# Antibody mutations around an arginine on a KTSC domain

An arginine sits on a helix of the KTSC domain-containing protein from the Klebsiella/Raoultella group, offering a binder a charged tip, a long hydrocarbon stem and a backbone that can form hydrogen bonds. Nearby lie a short loop and several hydrophobic side chains. This is the site facing our binder, an antibody Fv.

Target sequence: MDHQPVKSSRIASIAYDEASGILEIRFHDATTLRYEKVPERIYRLFLQVVSKGRFYDGVIKGKFTEHRGSSR

Starting antibody: VH: QVQLVQSGAEVKKPGASVKVSCKASGYTFTSYYIHWVRQAPGQGLEWMGYINSDSGNTKYAQNFQDRVTMTRDTSISTAYMELSRLRSDDTAVYYCARSYLIDGVEGGMDYWGQGTTVTVSS VL: DIVMSQSPSSLSASVGDRVTITCKSSQSVLRSKLGINLLAWYQQKPGKSPKLLIYWADFLQSGVPDRFSGSGSGTDFTLTISSLQPEDFATYYCQQSYKGDTFGQGTKLEIK

Predicted starting complex, target first:
């Protein structure tokens, strides 16, 4: 997946596949998490918000099913 | 798991004050607003205000502005609501609820406390 | 304050019916730059705390059955239950978070 670098103390880059609805998040600690059935609107908001870490914790984490193949 | 646990029921006389606590667990307390919402018997939900758990800044509904004080103690992840000069029409269930503290993307009050019944009678 | 008005105040419906409840705000609750409406819907059963159903006008909260849906933008919003179930007997509230927070007066749904 093609990652976009982001400005965040926690998150290094974000990638999204429109066809599958998979959101992939790479953290600075090398953790990579994947989430299923994420609407494109959520991905676009994620790119726009100032605090990527807060958005991840409040909107993504625990709200979407974690995809098989996440790497910690 | 996320929990908001409130202090127990209170019986008060008119003119007194009540202070209700709301202890949070299972999440980062300073990432959320804590709202206070009350419901008189047979009535709808009435928003009283919120506190930013991180900064301690508050916003109160206009009709409670002169009687309510909201505080928090981050060391024990607990929010408080104090209502003074109680009247019989302050008899209600008082709820705390959290909403995520992120500019422009507030997603509603996703977890609520169990409620605290406050009865004001002479 | 932004005033939230719900309609109807109460209604009776049968299991299997499609039910709609409307909510109007006295001013827009749309964050236009982000394209989201700061509008939520709650369900409350007697003696219980409210439960979040819908946030951002049309996003379903985790664990909520997909027969619930939200729609609308700006000032006019609708909650729809596509096929009413016996457990949907409750009071429903809309709530804005654009400027302070205010609840609608509630809509009591009775199942016949």
């Amino acid at each position: 997946m093609d990652h976009q670098p982001v400005k965040s103390s926690r998150i290094a880059s974000i990638a999204y596949d429109e066809a599958s609805g998979i959101l992939e998040i790479r953290f600075h600690d090398a953790t990579t998490l994947r989430y299923e059935k994420v609407p494109e609107r959520i991905y676009r908001l994620f790119l726009q918000v100032v605090s990527k870490g807060r958005f991840y914790d409040g909107v993504i984490k625990g709200k979407f099913t974690e995809h098989r193949g996440s790497s910690r | 798991q996320v929990q908001l646990v409130q202090s127990g029921a209170e019986v008060k006389k008119p003119g007194a004050s009540v202070k209700v606590s709301c202890k949070a667990s299972g999440y980062t307390f300073t990432s959320y607003y804590i709202h206070w919402v009350r419901q008189a018997p047979g009535q709808g939900l009435e928003w009283m205000g919120y506190i930013n758990s991180d900064s301690g800044n508050t916003k109160y509904a206009q009709n409670f502005q002169d009687r309510v004080t909201m505080t928090r103690d981050t060391s024990i992840s607990t929010a408080y609501m104090e209502l003074s000069r109680l009247r019989s029409d302050d008899t209600a269930v008082y709820y705390c609820a959290r909403s995520y503290l992120i500019d422009g993307v507030e997603g509603g009050m996703d977890y609520w406390g169990q409620g605290t019944t406050v009865t004001v009678s002479s | 304050d932004i005033v939230m008005s719900q309609s109807p105040s109460s209604l009776s419906a049968s299991v299997g019916d499609r039910v709609t409840i409307t909510c109007k705000s006295s001013q827009s609750v749309l964050r236009s730059k982000l394209g989201i409406n700061l509008l939520a819907w709650y369900q409350q059963k007697p003696g219980k705390s409210p439960k979040l159903l819908i946030y951002w006008a049309d996003f379903l909260q985790s664990g909520v059955p997909d027969r619930f849906s939200g729609s609308g933008s700006g000032t006019d919003f609708t909650l729809t239950i596509s096929s009413l179930q016996p457990e949907d007997f409750a009071t429903y509230y809309c709530q804005q978070s654009y400027k302070g927070d205010t609840f609608g007066q509630g809509t009591k749904l009775e199942i016949k």

Every structure and every effect on binding here comes from computation, not experiment. Residues are numbered sequentially along each chain, rather than by an antibody scheme.

The arginine is target R54. At the start, it forms a salt bridge with heavy D54 and touches heavy Y100 and I102 in CDR-H3. The light chain covers target R41, I42, L45, Q48 and V59. Each candidate is made from the incumbent, the best design so far, and compared with it.

## Heavy L to F at position 101

L to F at heavy position 101, in CDR-H3, is expected to raise affinity, and this candidate becomes the incumbent. Both side chains only graze target R54, so direct contact does not explain the gain. Elsewhere, heavy Y100 trades target D57 for V59, light S62 reaches target K63, and heavy D54 loses its salt bridge.

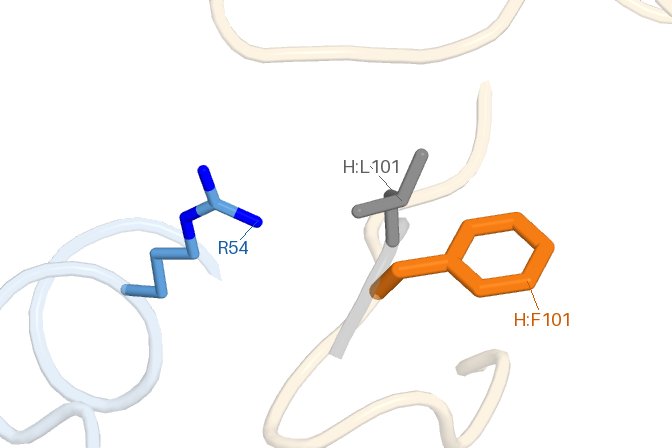
Heavy L to F at position 101 beside target R54, with the old side chain gray, the new one orange and the target blue. Dashes in these pictures mark polar contacts in a single prediction; some don't hold up in repeat predictions, and the text doesn't count them.

## Heavy D to G at position 103

With D to G at heavy position 103, the candidate is predicted to bind far more weakly than the incumbent. This CDR-H3 aspartate rests against V49 and V50 in the target's loop and hydrogen bonds to the backbone of V50 and S51. Glycine has no side chain to do either job, and no reliable binding pose emerges.

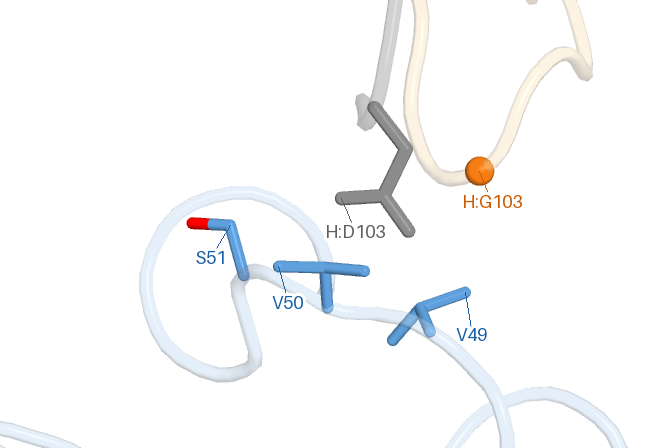
Heavy D to G at position 103, with target V49, V50 and S51.

## Heavy D to F at position 103, light S to Y at position 62

In short, the prediction for D to F at heavy position 103 plus S to Y at light position 62 is much worse. The antibody cannot be placed with confidence. Phenylalanine cannot reproduce the aspartate's hydrogen bonds, and tyrosine adds bulk where the CDR-L2 serine bonds to the backbone of target K63. Either mutation could be responsible.

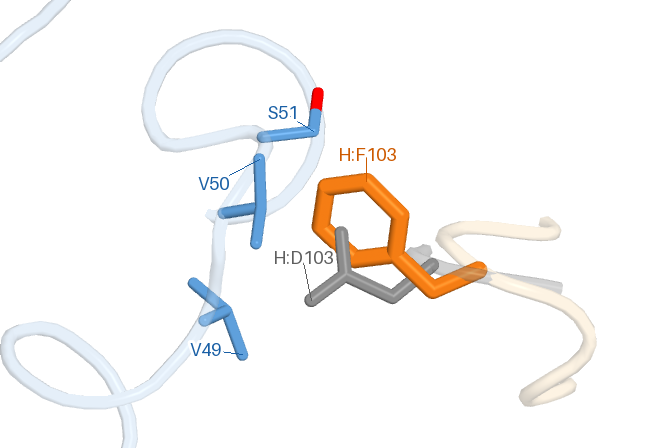
Heavy D to F at position 103, overlaid on the earlier design's pose, with target V49, V50 and S51.

## Light F to E at position 59

For F to E at light position 59, modelled binding heads sharply downward. The CDR-L2 phenylalanine lies against target R41, I42 and L45, while the glutamate candidate has no dependable pose. An acid near R41 might look attractive, but this largely hydrophobic patch probably suits a ring better than a charge.

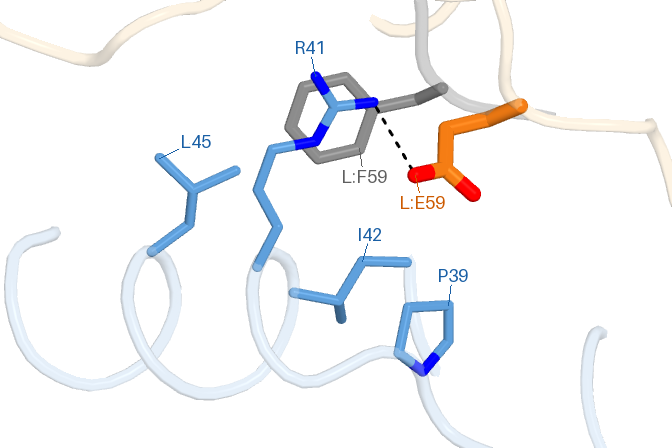
Light F to E at position 59, with target P39, R41, I42 and L45.

## Heavy I to P at position 102

With I to P at heavy position 102, computed affinity decreases relative to the incumbent. Isoleucine spans target V49, R54 and F55, whereas proline keeps only R54. Heavy D103 also loses its bond to the target S51 backbone. Proline's shorter reach and rigid backbone may both cost something, and the return of the heavy D54 salt bridge does not make up for the losses.

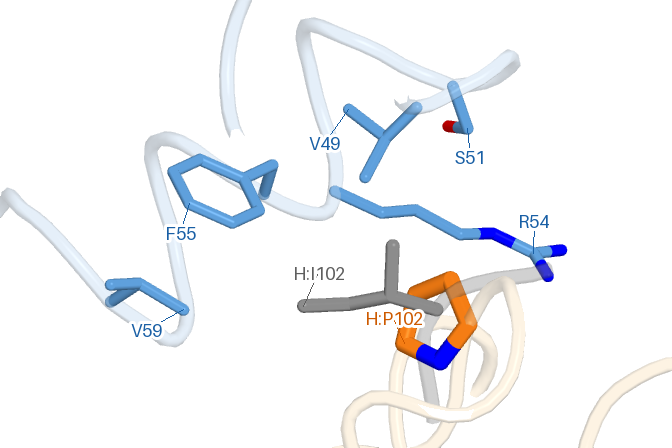
Heavy I to P at position 102, with target residues including V49, R54 and F55.

## Heavy D to S at position 103

If D to S is applied at heavy position 103, binding is predicted to go down steeply. No trustworthy pose remains. Serine can form hydrogen bonds, but its short, neutral side chain is apparently a poor substitute for a carboxylate against the backbone of target V50 and S51.

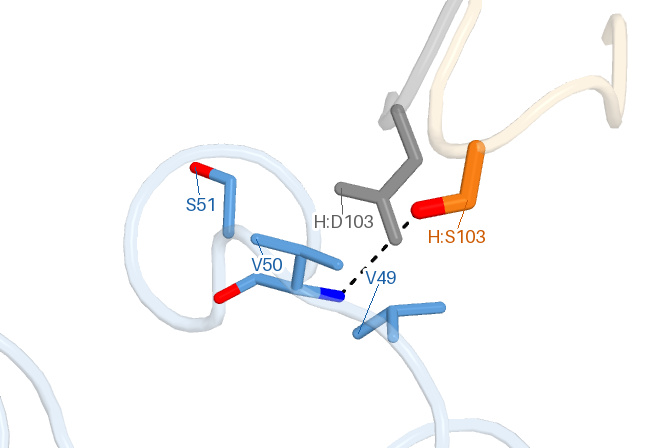
Heavy D to S at position 103, with target V49, V50 and S51.

## Heavy Y to R at position 100

Y to R at heavy position 100 is expected to lower affinity. The tyrosine covers target G58 and V59, and arginine retains only G58. Target K63 also loses a salt bridge with heavy D110 and a hydrogen bond with light S62. A glycine leaves the helix surface open, and a broad ring may fill that space better than a flexible chain.

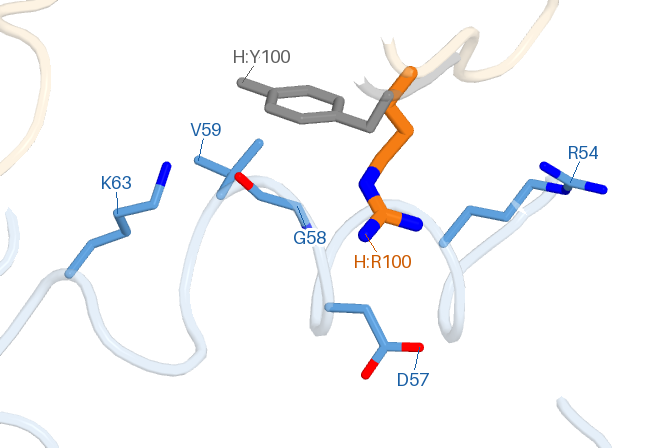
Heavy Y to R at position 100, with target residues including G58, V59 and K63.

## Heavy D to L at position 103

So, D to L at heavy position 103 versus the incumbent: the candidate is predicted to bind far more weakly. Its placement on the target is uncertain. Leucine branches much as aspartate does, but its side chain cannot bond to the backbone of target V50 and S51, which suggests that shape alone is not enough.

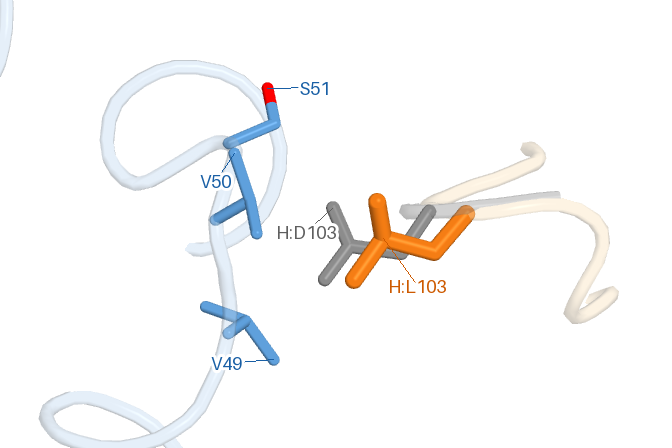
Heavy D to L at position 103, overlaid on the earlier design's pose, with target V49, V50 and S51.

## Heavy G to L at position 107

In a word, the prediction for G to L at heavy position 107 is better. Heavy L107 joins F101 in the new incumbent.

The CDR-H3 glycine has no consistent target contact, and leucine merely brushes target G58 and V59. More happens at target R54: heavy Y100 now leans on it and bonds to its backbone, while the backbone of heavy F101 bonds to it too. Heavy Y100 gives up target V59, and the salt bridge and hydrogen bond to target K63 go. Leucine may work indirectly, steadying CDR-H3 in a shape that fits R54.

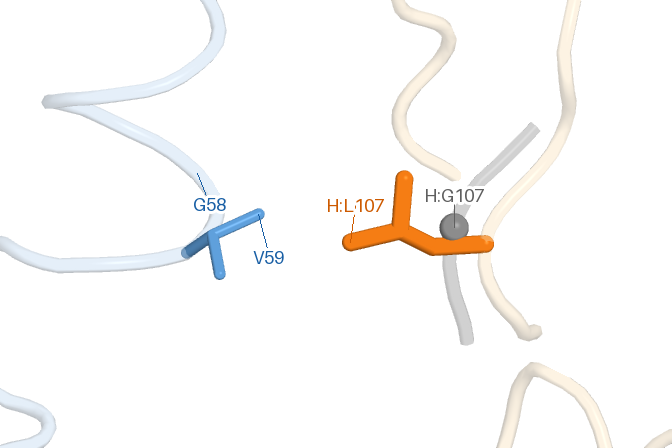
Heavy G to L at position 107, with target G58 and V59.

## Heavy F to M at position 101, heavy D to E at position 103

For F to M at heavy position 101 with D to E at heavy position 103, predicted binding moves in neither direction, so the incumbent stays. Methionine preserves the backbone hydrogen bond to target R54. Glutamate still touches target V49 and V50 and bonds to the V50 backbone, though it lets go of S51. Keeping the carboxylate plausibly preserves the hold on this loop, but neither mutation is tested alone.

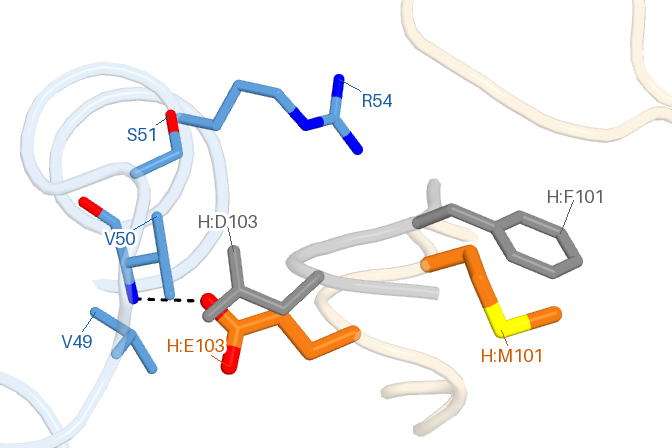
Heavy D to E at position 103 and F to M at position 101, with target V49, V50, S51 and R54.

## Heavy I to V at position 102, light I to M at position 36

With I to V at heavy position 102 and I to M at light position 36, computed affinity roughly matches the incumbent's. Neither is carried forward. The smaller valine loses target R54 but keeps V49 and F55, the hydrophobic contacts that proline gives up. In CDR-L1, methionine meets target L45 as isoleucine does.

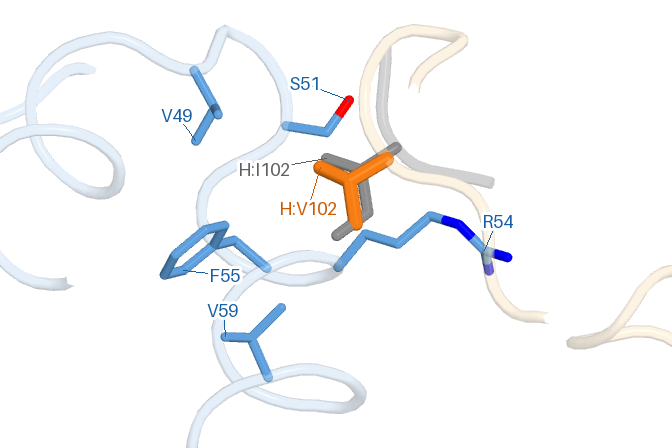
Heavy I to V at position 102, with target residues including V49, R54 and F55.

## Heavy D to W at position 103

Apply D to W at heavy position 103, and binding is expected to go down. Tryptophan settles against target Q48 and V49 but makes none of the aspartate's hydrogen bonds, and packing seems an incomplete replacement. This candidate does keep a pose. It also carries heavy L107, however, so it cannot be compared cleanly with the glycine, serine or leucine candidates at 103.

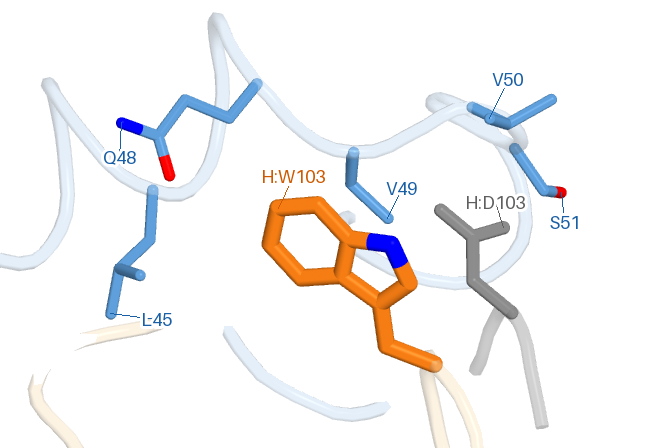
Heavy D to W at position 103, with target L45, Q48, V49, V50 and S51.

## Light L to Y at position 34

L to Y at light position 34 is expected to leave affinity about where it is, and the incumbent stays. The CDR-L1 leucine touches target L45, while tyrosine extends to Q48 and V49 as well. The wider footprint brings no clear predicted benefit, for reasons the contacts do not reveal.

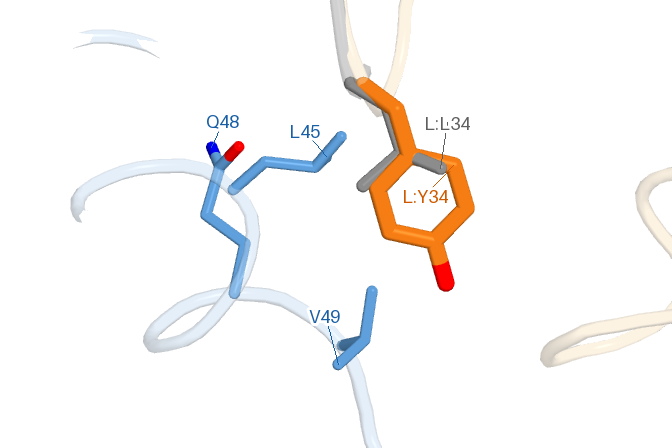
Light L to Y at position 34, with target L45, Q48 and V49.

## Heavy F to E at position 101, light I to M at position 36

Set F to E at heavy position 101 plus I to M at light position 36 against the incumbent, and the two designs are predicted to bind about equally. The incumbent is kept. Methionine again rests on target L45. Heavy position 101 bonds to target R54 through its own backbone, which may explain why such a different side chain is tolerated.

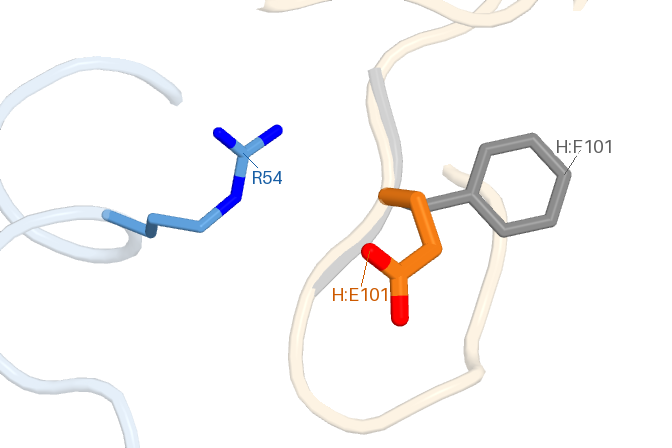
Heavy F to E at position 101, with target R54.

## Heavy F to Y at position 101, light I to L at position 36

The one-word prediction for F to Y at heavy position 101 with I to L at light position 36 is better. Both mutations enter the incumbent.

Tyrosine keeps the backbone hydrogen bond and also presses against target R54, whose flat charged group and long stem are common partners for aromatic rings. Leucine maintains contact with target L45, and heavy D103 loses a bond to target S51 while still holding its backbone. The added packing is a plausible cause, but the credit cannot be divided between the mutations.

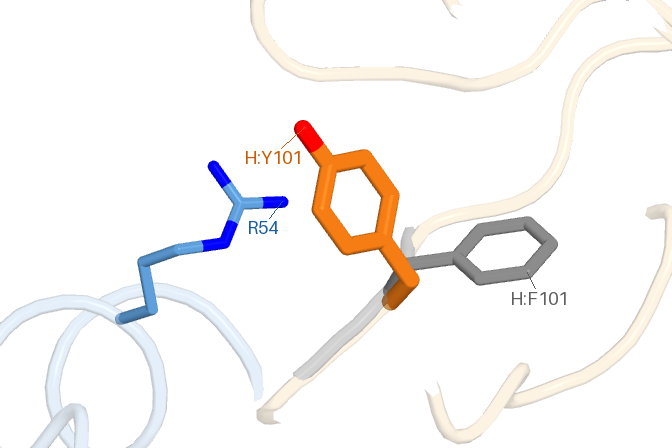
Heavy F to Y at position 101, with target R54.

## Heavy D to S at position 103, light D to P at position 58

For D to S at heavy position 103 with D to P at light position 58, the predicted direction is steeply downward. There is no convincing pose. The pair removes both the carboxylate at the target's loop and the CDR-L2 salt bridge to target R41. Serine alone is already very costly in an earlier candidate, so proline's share is unknown.

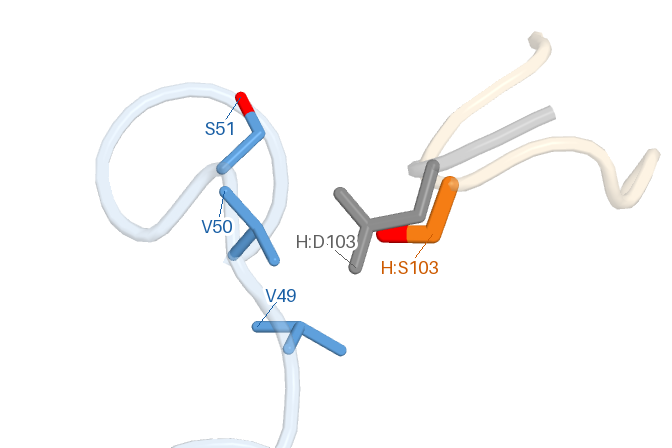
Heavy D to S at position 103, overlaid on the earlier design's pose, with target V49, V50 and S51.

## Heavy Y to K at position 100, heavy Y to I at position 101

With Y to K at heavy position 100 and Y to I at heavy position 101, computed affinity falls far below the incumbent's. Both tyrosine residues lie against target R54 and hydrogen bond with it, and heavy Y100 also covers target G58. Their replacements make only glancing contact. Losing this hold probably explains the drop, and lysine's positive charge near R54 may add to it.

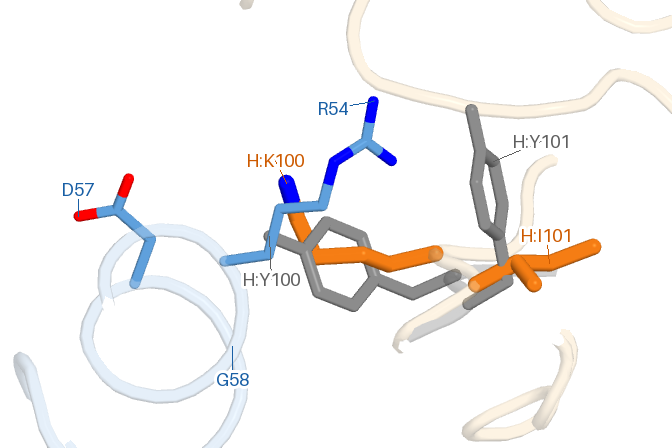
Heavy Y to K at position 100 and Y to I at position 101, with target R54, D57 and G58.

## Heavy Y to Q at position 100

If Y to Q is applied at heavy position 100, binding is predicted to go down. Glutamine still touches target R54 but loses the bond to its backbone and the contact with G58. Heavy Y101 also stops packing against R54. As with arginine here, a flexible polar chain seems unable to stand in for the ring.

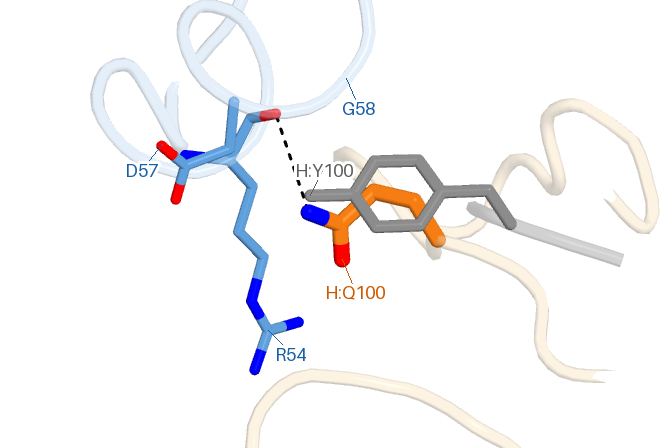
Heavy Y to Q at position 100, with target R54, D57 and G58.

## The resulting antibody

The best design overall carries L to Y at heavy position 101, G to L at heavy position 107 and I to L at light position 36. It is predicted to bind far better than the start, and its interface is modelled with confidence.

Final sequence: VH: QVQLVQSGAEVKKPGASVKVSCKASGYTFTSYYIHWVRQAPGQGLEWMGYINSDSGNTKYAQNFQDRVTMTRDTSISTAYMELSRLRSDDTAVYYCARSYYIDGVELGMDYWGQGTTVTVSS VL: DIVMSQSPSSLSASVGDRVTITCKSSQSVLRSKLGLNLLAWYQQKPGKSPKLLIYWADFLQSGVPDRFSGSGSGTDFTLTISSLQPEDFATYYCQQSYKGDTFGQGTKLEIK

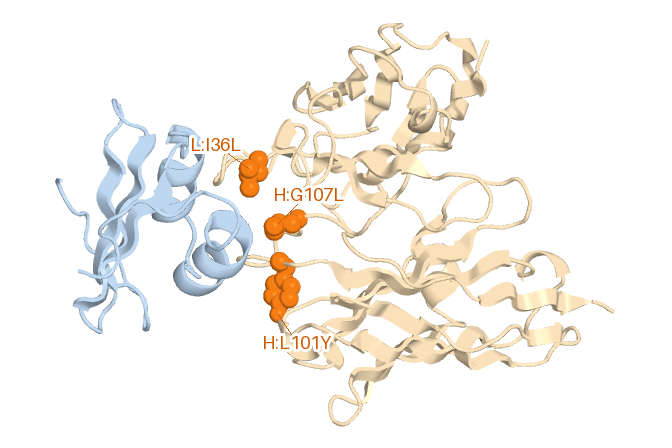
The whole final complex, with the target pale blue, the antibody pale orange and the side chains that differ from the start as orange spheres.

## What this target wants

The predictions favor a CDR-H3 that holds both target R54 and the neighboring loop. At heavy 103 they favor a carboxylate facing the backbone of target V50 and S51: aspartate, with glutamate tolerated in a paired mutation. At heavy 100 they favor tyrosine over R54 and G58, and at heavy 102 a branched hydrophobic residue reaching target V49 and F55. Heavy 101 is more permissive, with tyrosine in the best combination, and heavy 107 does better as leucine than glycine.

On the light chain, the favored design sets F59 against target R41 and I42, pairs D58 with target R41 and rests W56 on target V59, though the last two are not tested alone. Light 34 and 36 cover target L45 and accept the hydrophobic or aromatic alternatives tried.

The predictions argue against uncharged residues at heavy 103, flexible polar or positive side chains at heavy 100, proline at heavy 102 and glutamate at light 59.